Side-chain replacements in a nanobody against a MerR family protein

The target is a MerR regulatory family protein from Bacillota.

Target sequence: MYTIGQVARFLGVSRDTLKFYEEKGLVKPVQDKENGYRRYSLFDIDDVLTVNFYREIDVEIKQIQKLKNHGNLEEIESLLDKQEKK

Starting nanobody, numbered sequentially along the chain: EVQLVESGGGLVQPGGSLRLSCAASGFRFFLYGMSWVRQAPGKGLEWIGSIGPKGFTDYNPSLKSLVTISRDNSKNTLYLQMNSLRAEDTATYYCARYKGFFAKVSPNNIGGLDYWGQGTTVTVSS

The two are predicted to dock like this:
């Protein structure tokens, strides 16, 4: 289990970015029973990496939320095809 | 068209090592999470592990110490390194593509895989 600060440092993102992802339902770390601090599992880190990756290729947060719930990456390929033709 | 072609299977002695490859074409490989899955003769599908677009890996706990999954996005290639092979590792090994979010899953989760290779056979024989 990892703290929010460890995850931010490891992945090169701000703590505010991680909190934003949590607010948007893109990652759901558990809170430590004794101190209330967020605890990231390896699965939570994977979710952050995936969100970060799609944002780096200009996928909007709403599209990432849709993808997480039952989306299909072929929709993202179609979006990227349009971007390449601009 | 999407294609996944596994290679590197064959006969190997117990205790040996083998590296499998999966060549991908027909899609933007770098966008997709990928998985290795195997099927021993007469058995069901067993999830080996998965790898995200950025290289984060997740493994079946029972196989974690024996396998390593990697990818080379510049070559559109997925790899499975297997070590300390046993007779029970005899199986057909498939690579497969996730259609969506490479999200955390329970062990044995092979749901969400939309394209599969034909498989490569590994035989571990004493």
């Amino acid at each position: 289990m990892y703290t929010i600060g460890q995850v931010a440092r490891f992945l090169g993102v701000s703590r505010d970015t991680l909190k934003f992802y949590e607010e948007k339902g893109l990652v759901k770390p558990v809170q430590d029973k004794e101190n209330g601090y967020r605890r990231y599992s390896l699965f939570d880190i994977d979710d952050v990496l995936t969100v970060n990756f799609y944002r780096e290729i200009d996928v909007e947060i709403k599209q990432i939320q849709k993808l997480k719930n039952h989306g299909n990456l072929e929709e993202i390929e179609s979006l990227l095809d349009k971007q390449e033709k601009k | 068209e999407v294609q996944l072609v596994e290679s590197g299977g064959g006969l190997v002695q117990p205790g040996g090592s083998l590296r499998l490859s999966c060549a991908a074409s027909g899609f933007r490989f770098f966008l997709y999470g990928m998985s290795w899955v195997r099927q021993a003769p007469g058995k069901g599908l067993e999830w080996i592990g998965s790898i995200g677009p950025k290289g984060f890996t997740d493994y079946n706990p029972s196989l974690k110490s024996l396998v390593t999954i990697s990818r080379d996005n510049s070559k559109n290639t997925l790899y499975l390194q297997m070590n300390s092979l046993r007779a029970e590792d005899t199986a057909t090994y498939y690579c497969a593509r996730y259609k969506g979010f490479f999200a955390k899953v329970s062990p044995n989760n092979i749901g969400g895989l939309d394209y599969w290779g034909q498989g490569t056979t590994v035989t571990v024989s004493s």

Every structure and every effect on binding here is a computed prediction, and none has been measured.

The binder's Phe27 only grazes target Glu77, and its Asp58 rests on target Phe43. Does Phe27→Tyr with Asp58→Leu improve predicted binding? Yes, greatly, and this mutant becomes the working design. Tyr27 still only grazes Glu77, while Leu58 meets target Leu42, Phe43 and Asp46. Removing an acid near Asp46 and adding nonpolar contact probably helps, though neither replacement is tested alone.

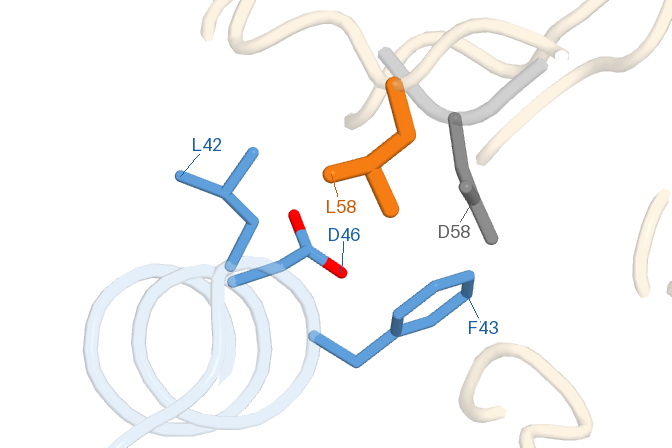
Asp58→Leu, with the old side chain gray, the new one orange, and target Leu42, Phe43 and Asp46 blue. Each close-up shows one of several predicted models, with close polar atoms joined by dashes; a bond that most other predictions lack is treated as absent in the text.

Binder Phe56 lies against target Ile45, Asp46 and Leu49, while Lys104 touches target Phe43 and forms salt bridges with Asp44 and Asp47. Is binding preserved with Phe56→Met and Lys104→Ala? No, it is predicted to fall sharply. The mutant cannot be placed reliably on the target, and the lost ring, the lost charge or both could be responsible.

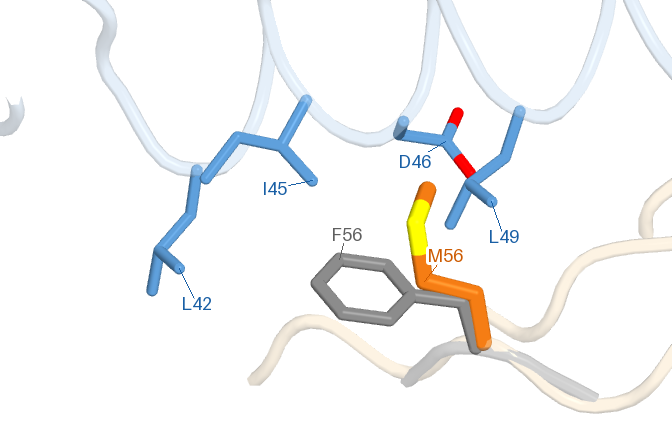
Phe56→Met, overlaid on the earlier pose, beside target Leu42, Ile45, Asp46 and Leu49.

Like Phe56, binder Phe102 touches target Asp46. Is binding better after Phe56→Ile and Phe102→Tyr, or not? It is predicted to be much worse. Tyr102 keeps its contact, but Ile56 misses target Ile45, and binder Lys54 loses a salt bridge to target Glu56. Poorer packing at position 56 is a plausible cause.

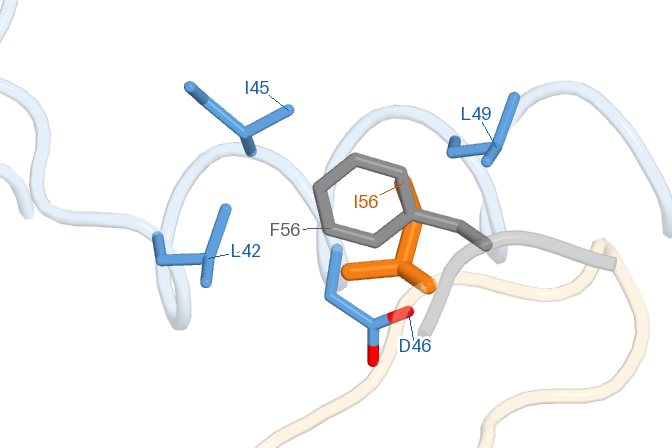
Phe56→Ile beside target Leu42, Ile45, Asp46 and Leu49.

Binder Lys54, in CDR2, leans on target Phe53 as well as pairing with Glu56. Is Lys54→Val an improvement? Yes, predicted binding improves, and Val54 joins the working design. Valine gives up the salt bridge and touches target Leu49 and Phe53. Covering this hydrophobic patch seems to be worth more than the charge pair.

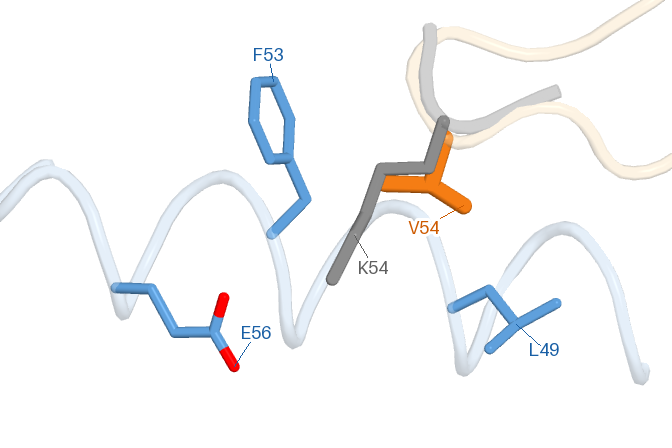
Lys54→Val beside target Leu49, Phe53 and Glu56.

Binder Phe56 now spans target Leu42, Ile45, Asp46 and Leu49. Is binding preserved with Phe56→Ile alone? No, modelled binding is greatly reduced. Isoleucine reaches only Asp46 and Leu49, and binder Leu58 also loses target Leu42. Hydrophobicity appears insufficient here, since a short, branched chain cannot cover the same surface as a flat ring.

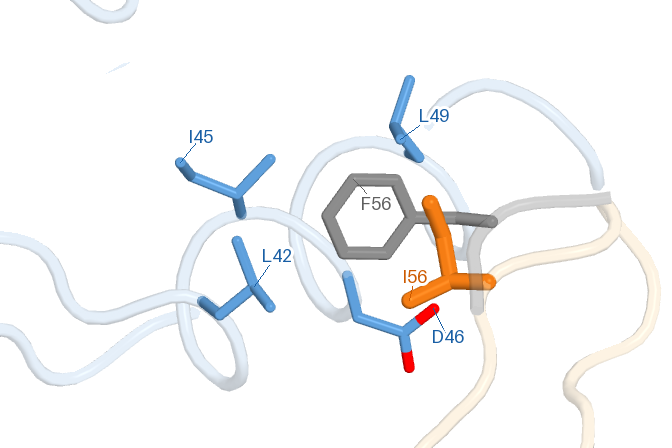
Phe56→Ile among target Leu42, Ile45, Asp46 and Leu49.

Binder Arg28 contacts target Glu77, including through a backbone hydrogen bond, and pairs with Asp81, while binder Gly52 just brushes target Asp46. Is binding better after Arg28→His and Gly52→Lys? No, the prediction is far worse, and it gives no dependable pose. Histidine may be too short and too weakly charged for the salt bridge, or lysine may lack room where glycine sits.

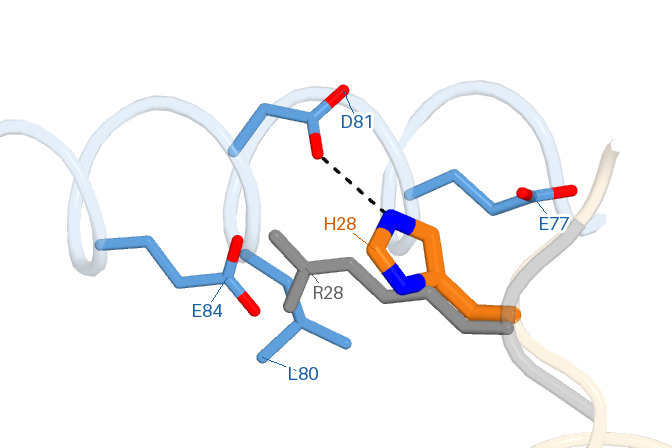
Arg28→His beside target Glu77, Leu80, Asp81 and Glu84.

Binder Leu31 touches target Glu77 and Leu80, and binder Lys99 touches target Asn72. Their backbones form hydrogen bonds with target Tyr54 and Leu73, respectively. Do Leu31→Met and Lys99→Met improve binding? No, they are a predicted regression. All these contacts persist and Met31 adds target Ile57, so the contacts do not explain it. Greater flexibility at 31 or lost charge at 99 might contribute.

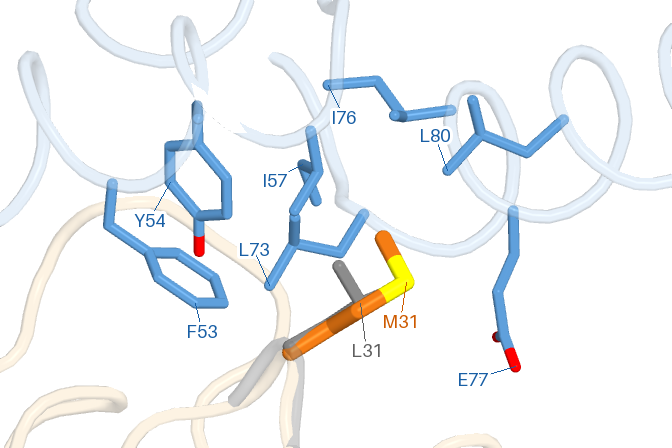
Leu31→Met near target Phe53, Tyr54, Ile57, Glu77 and Leu80.

Target Asp46 lies among the nonpolar residues under binder Phe56. Is binding preserved with Phe56→Asp? No, a large reduction is predicted. Asp56 touches only Asp46, losing target Leu42, Ile45 and Leu49. The likely cost is both the missing hydrophobic contact and repulsion between neighboring acids.

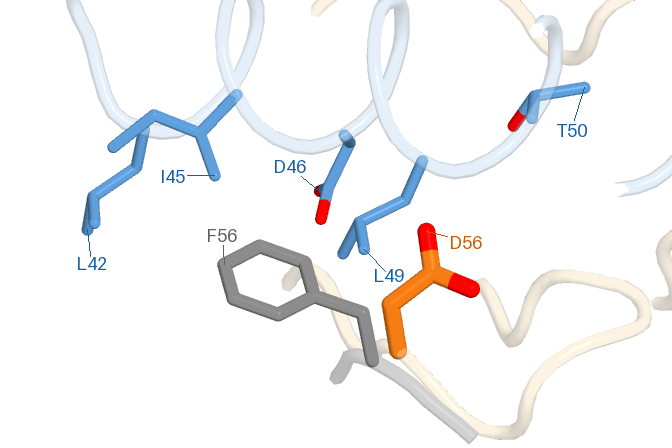
Phe56→Asp beside target Leu42, Ile45, Asp46, Leu49 and Thr50.

Binder Leu31 sits against target Glu77 and Leu80, its backbone bonded to Tyr54. Is binding better after Leu31→His, or not? It is expected to be much worse. No trustworthy complex emerges, but a rigid, polar ring probably fits badly where leucine supplies nonpolar contact.

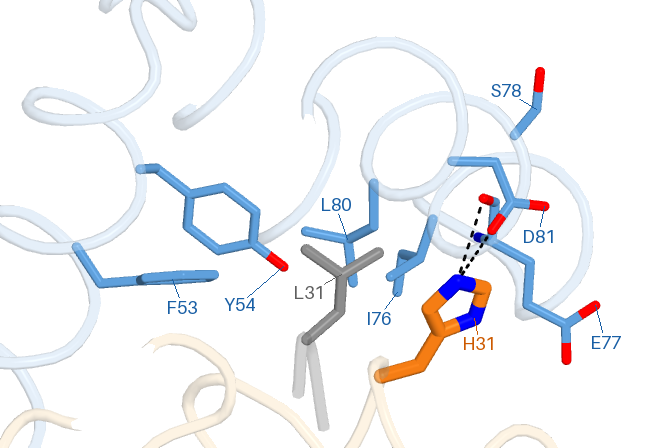
Leu31→His near target Phe53, Tyr54, Glu77 and Leu80.

Binder Phe101, in CDR3, nestles among the target's helical residues Asp47, Thr50, Val51, Ile64, Leu67 and Lys68. Does Phe101→Tyr represent an improvement? No, computed binding declines. Tyr101 gains a hydrogen bond to the backbone of target Asp47 and contact with Tyr54, but loses Val51 and Ile64. The hydroxyl seems to shift the ring away from these hydrophobic partners, at a cost the new bond does not repay.

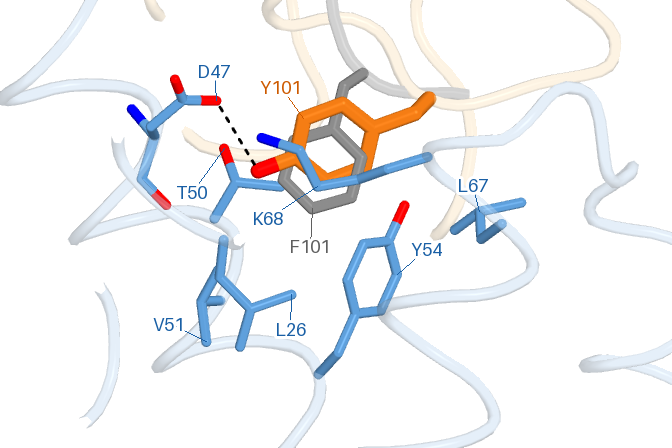
Phe101→Tyr among target Asp47, Thr50, Val51, Tyr54, Leu67 and Lys68.

Binder Gly52 skims target Asp46, and binder Lys104 pairs with target Asp44 and Asp47 while lying near the like charge of Lys68. Is binding preserved with Gly52→Tyr and Lys104→Asn? No, it drops steeply in the prediction, and the pose is uncertain. Crowding at 52 and lost salt bridges at 104 are both reasonable explanations.

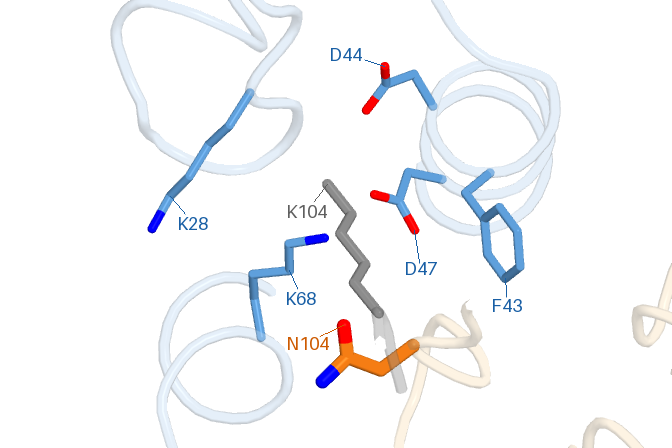
Lys104→Asn, overlaid on the earlier pose, near target Phe43, Asp44, Asp47 and Lys68.

Binder Phe56 covers target Leu42, Ile45, Asp46 and Leu49, whereas binder Asn109 has no consistent partner. Is binding better after Phe56→Leu and Asn109→His? No, it is modelled as far worse. His109 finds no lasting contact either, and Leu56 loses Leu42 and Ile45. The resemblance to isoleucine points toward the missing ring, although His109 cannot be excluded.

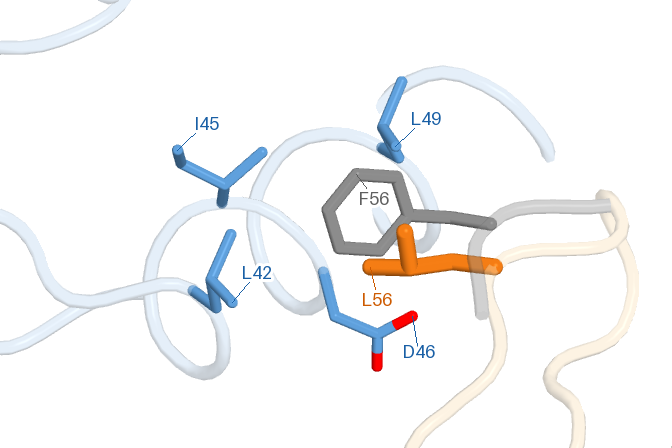
Phe56→Leu beside target Leu42, Ile45, Asp46 and Leu49.

Binder Tyr32 touches target Leu73 and forms hydrogen bonds with Glu77 and the backbone of Glu74. Binder Val54 covers target Leu49 and Phe53. Do Tyr32→Gln and Val54→Tyr improve binding? No, they bring a large predicted regression, with no settled pose. Glutamine may fail to reproduce the ring's contacts, or tyrosine may be too bulky for valine's place.

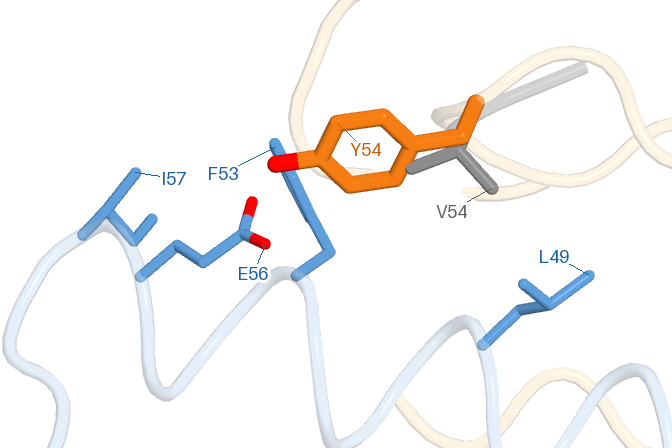
Val54→Tyr, overlaid on the earlier pose, near target Leu49, Phe53, Glu56 and Ile57.

Phe56→Trp enlarges the binder ring that lies on target Leu42, Ile45, Asp46 and Leu49. Is binding preserved? No, it is predicted to weaken, though less than with isoleucine or aspartate. Trp56 keeps the same partners, so the contacts leave the loss unexplained. An aromatic face seems useful, but the larger ring may fit less comfortably.

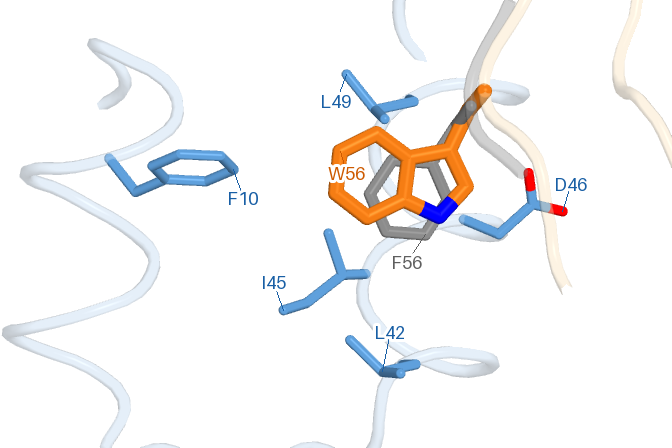
Phe56→Trp beside target Phe10, Leu42, Ile45, Asp46 and Leu49.

Binder Leu58 rests on target Leu42 and Phe43. Is binding better after Leu58→Tyr, or not? Predicted binding is about unchanged, so the working design keeps leucine. Tyr58 retains Phe43 and trades Leu42 for a hydrogen bond to target Asp46. Gains and losses, here and elsewhere in the interface, appear to cancel.

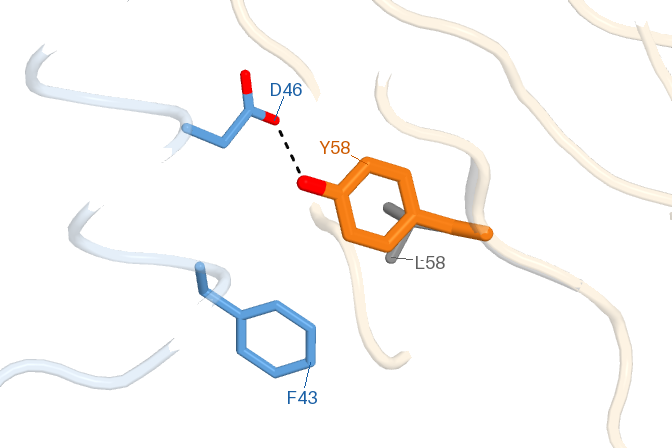
Leu58→Tyr beside target Phe43 and Asp46, with the old binder overlaid on the new pose.

Binder Tyr27 hardly reaches target Glu77, and Leu58 still lies on target Leu42 and Phe43. Does Tyr27→Phe with Leu58→Tyr improve binding? Yes, an improvement is predicted, and both enter the working design. Tyr58 again touches Phe43 and bonds to Asp46, while Phe27 remains marginal. Since Tyr58 alone is neutral, restoring Phe27 appears to make the difference in this setting. Its own contacts do not show why, but neighboring Arg28 gains a hydrogen bond to the backbone of target Glu77, suggesting a subtle adjustment of CDR1.

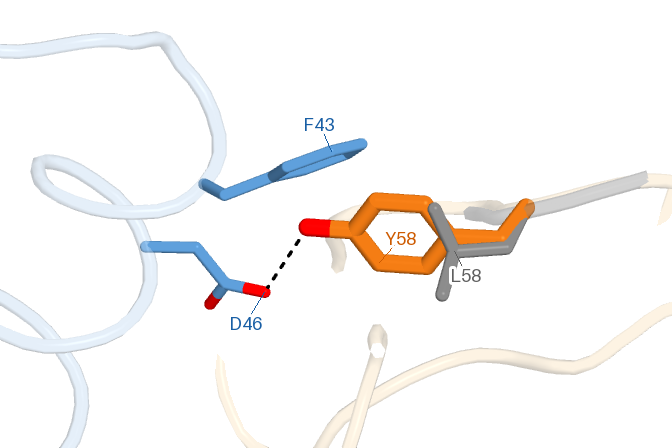
Leu58→Tyr near target Phe43 and Asp46, with the earlier binder superimposed on the mutant's pose.

Binder Phe56 now contacts target Asp46 and Leu49. Is binding preserved with Phe56→His? No, computed binding is reduced. His56 keeps both contacts and adds a hydrogen bond to Asp46, but binder Arg28 and Lys104 lose salt bridges to target Glu77 and Asp47, respectively. A smaller, polar ring probably makes only a partial substitute for phenylalanine.

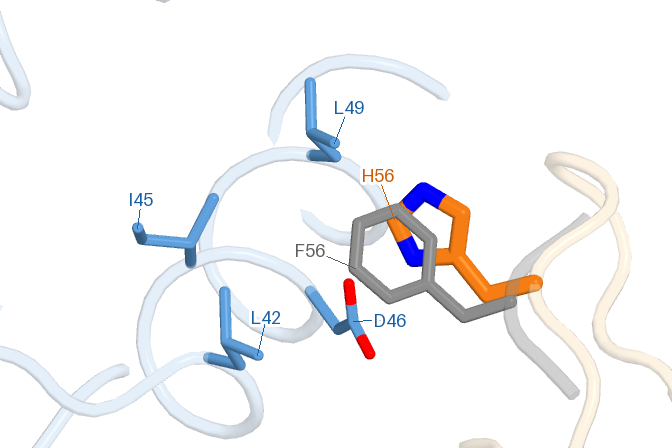
Phe56→His beside target Leu42, Ile45, Asp46 and Leu49.

Binder Pro53 touches target Phe53, and binder Lys99 bonds backbone to backbone with target Leu73. Is binding better after Pro53→Phe and Lys99→Gly? No, it is predicted to be far worse. Gly99 keeps that bond and the new ring reaches target Thr50 and Phe53, but binder Phe30 and Leu31 lose target Phe53 and Tyr54, respectively. The ring may displace CDR1, and either removing proline or adding glycine could loosen a loop.

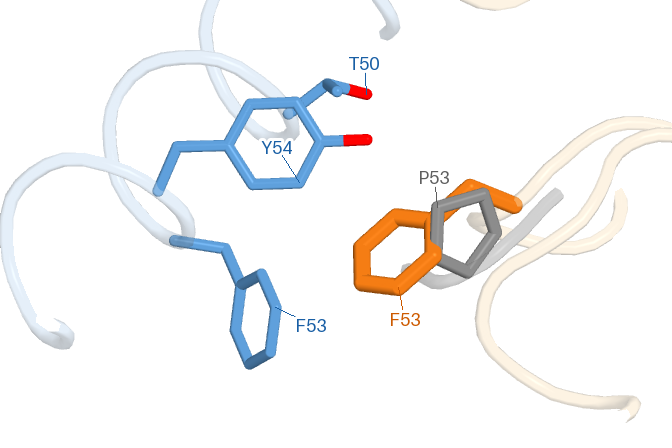
Binder Pro53→Phe beside target Thr50, Phe53 and Tyr54.

Binder Lys99 holds target Leu73 through its backbone, while Lys104 now touches target Phe43 and pairs with Asp46 and Asp47. Do Lys99→Glu and Lys104→Arg represent an improvement? No, a large regression is predicted. Glu99 retains the backbone bond, and Arg104 keeps Phe43 and Asp47, adding a bond to the backbone of Phe43 but losing Asp46. Reversing a charge near an acidic surface may be costly, as may arginine's different shape.

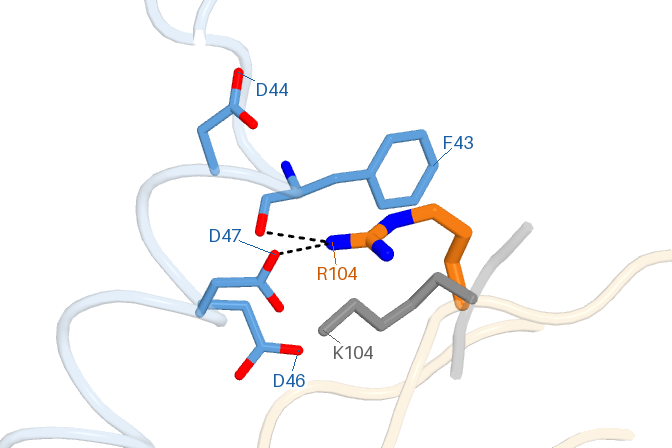
Lys104→Arg beside target Phe43, Asp44, Asp46 and Asp47.

The best design overall differs from the start by Lys54→Val and Asp58→Tyr, and it is predicted to bind far better.

Final sequence: EVQLVESGGGLVQPGGSLRLSCAASGFRFFLYGMSWVRQAPGKGLEWIGSIGPVGFTYYNPSLKSLVTISRDNSKNTLYLQMNSLRAEDTATYYCARYKGFFAKVSPNNIGGLDYWGQGTTVTVSS

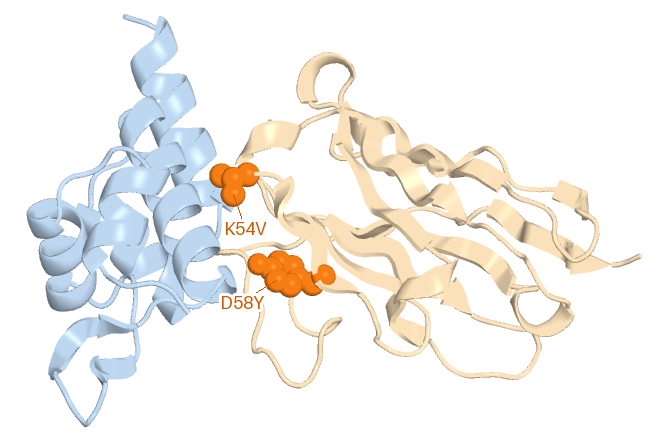
The final complex, with the target pale blue, the binder pale orange and side chains that differ from the start as orange spheres.

The predictions favor a binder that covers the nonpolar patches on this target's helices and meets the nearby acids with positive or hydrogen-bonding groups. In CDR2, that means compact valine at 54 against target Leu49 and Phe53, phenylalanine at 56 over target Asp46 and Leu49, and tyrosine or leucine at 58 on target Phe43, with Tyr58 faring best alongside Phe27. Leucine at 31 and phenylalanine at 101 are preferred to the more polar rings tried there.

Binder Arg28 and Lys104 supply salt bridges to separate acidic clusters, Tyr32 bonds to target Glu77, and the backbone of Lys99 holds target Leu73. The predictions favor keeping these, along with Gly52 and Pro53, although that evidence comes only from paired replacements. They disfavor an acid facing target Asp46, a nonaromatic side chain at 56, and a hydrogen bond gained at the expense of hydrophobic fit at 101.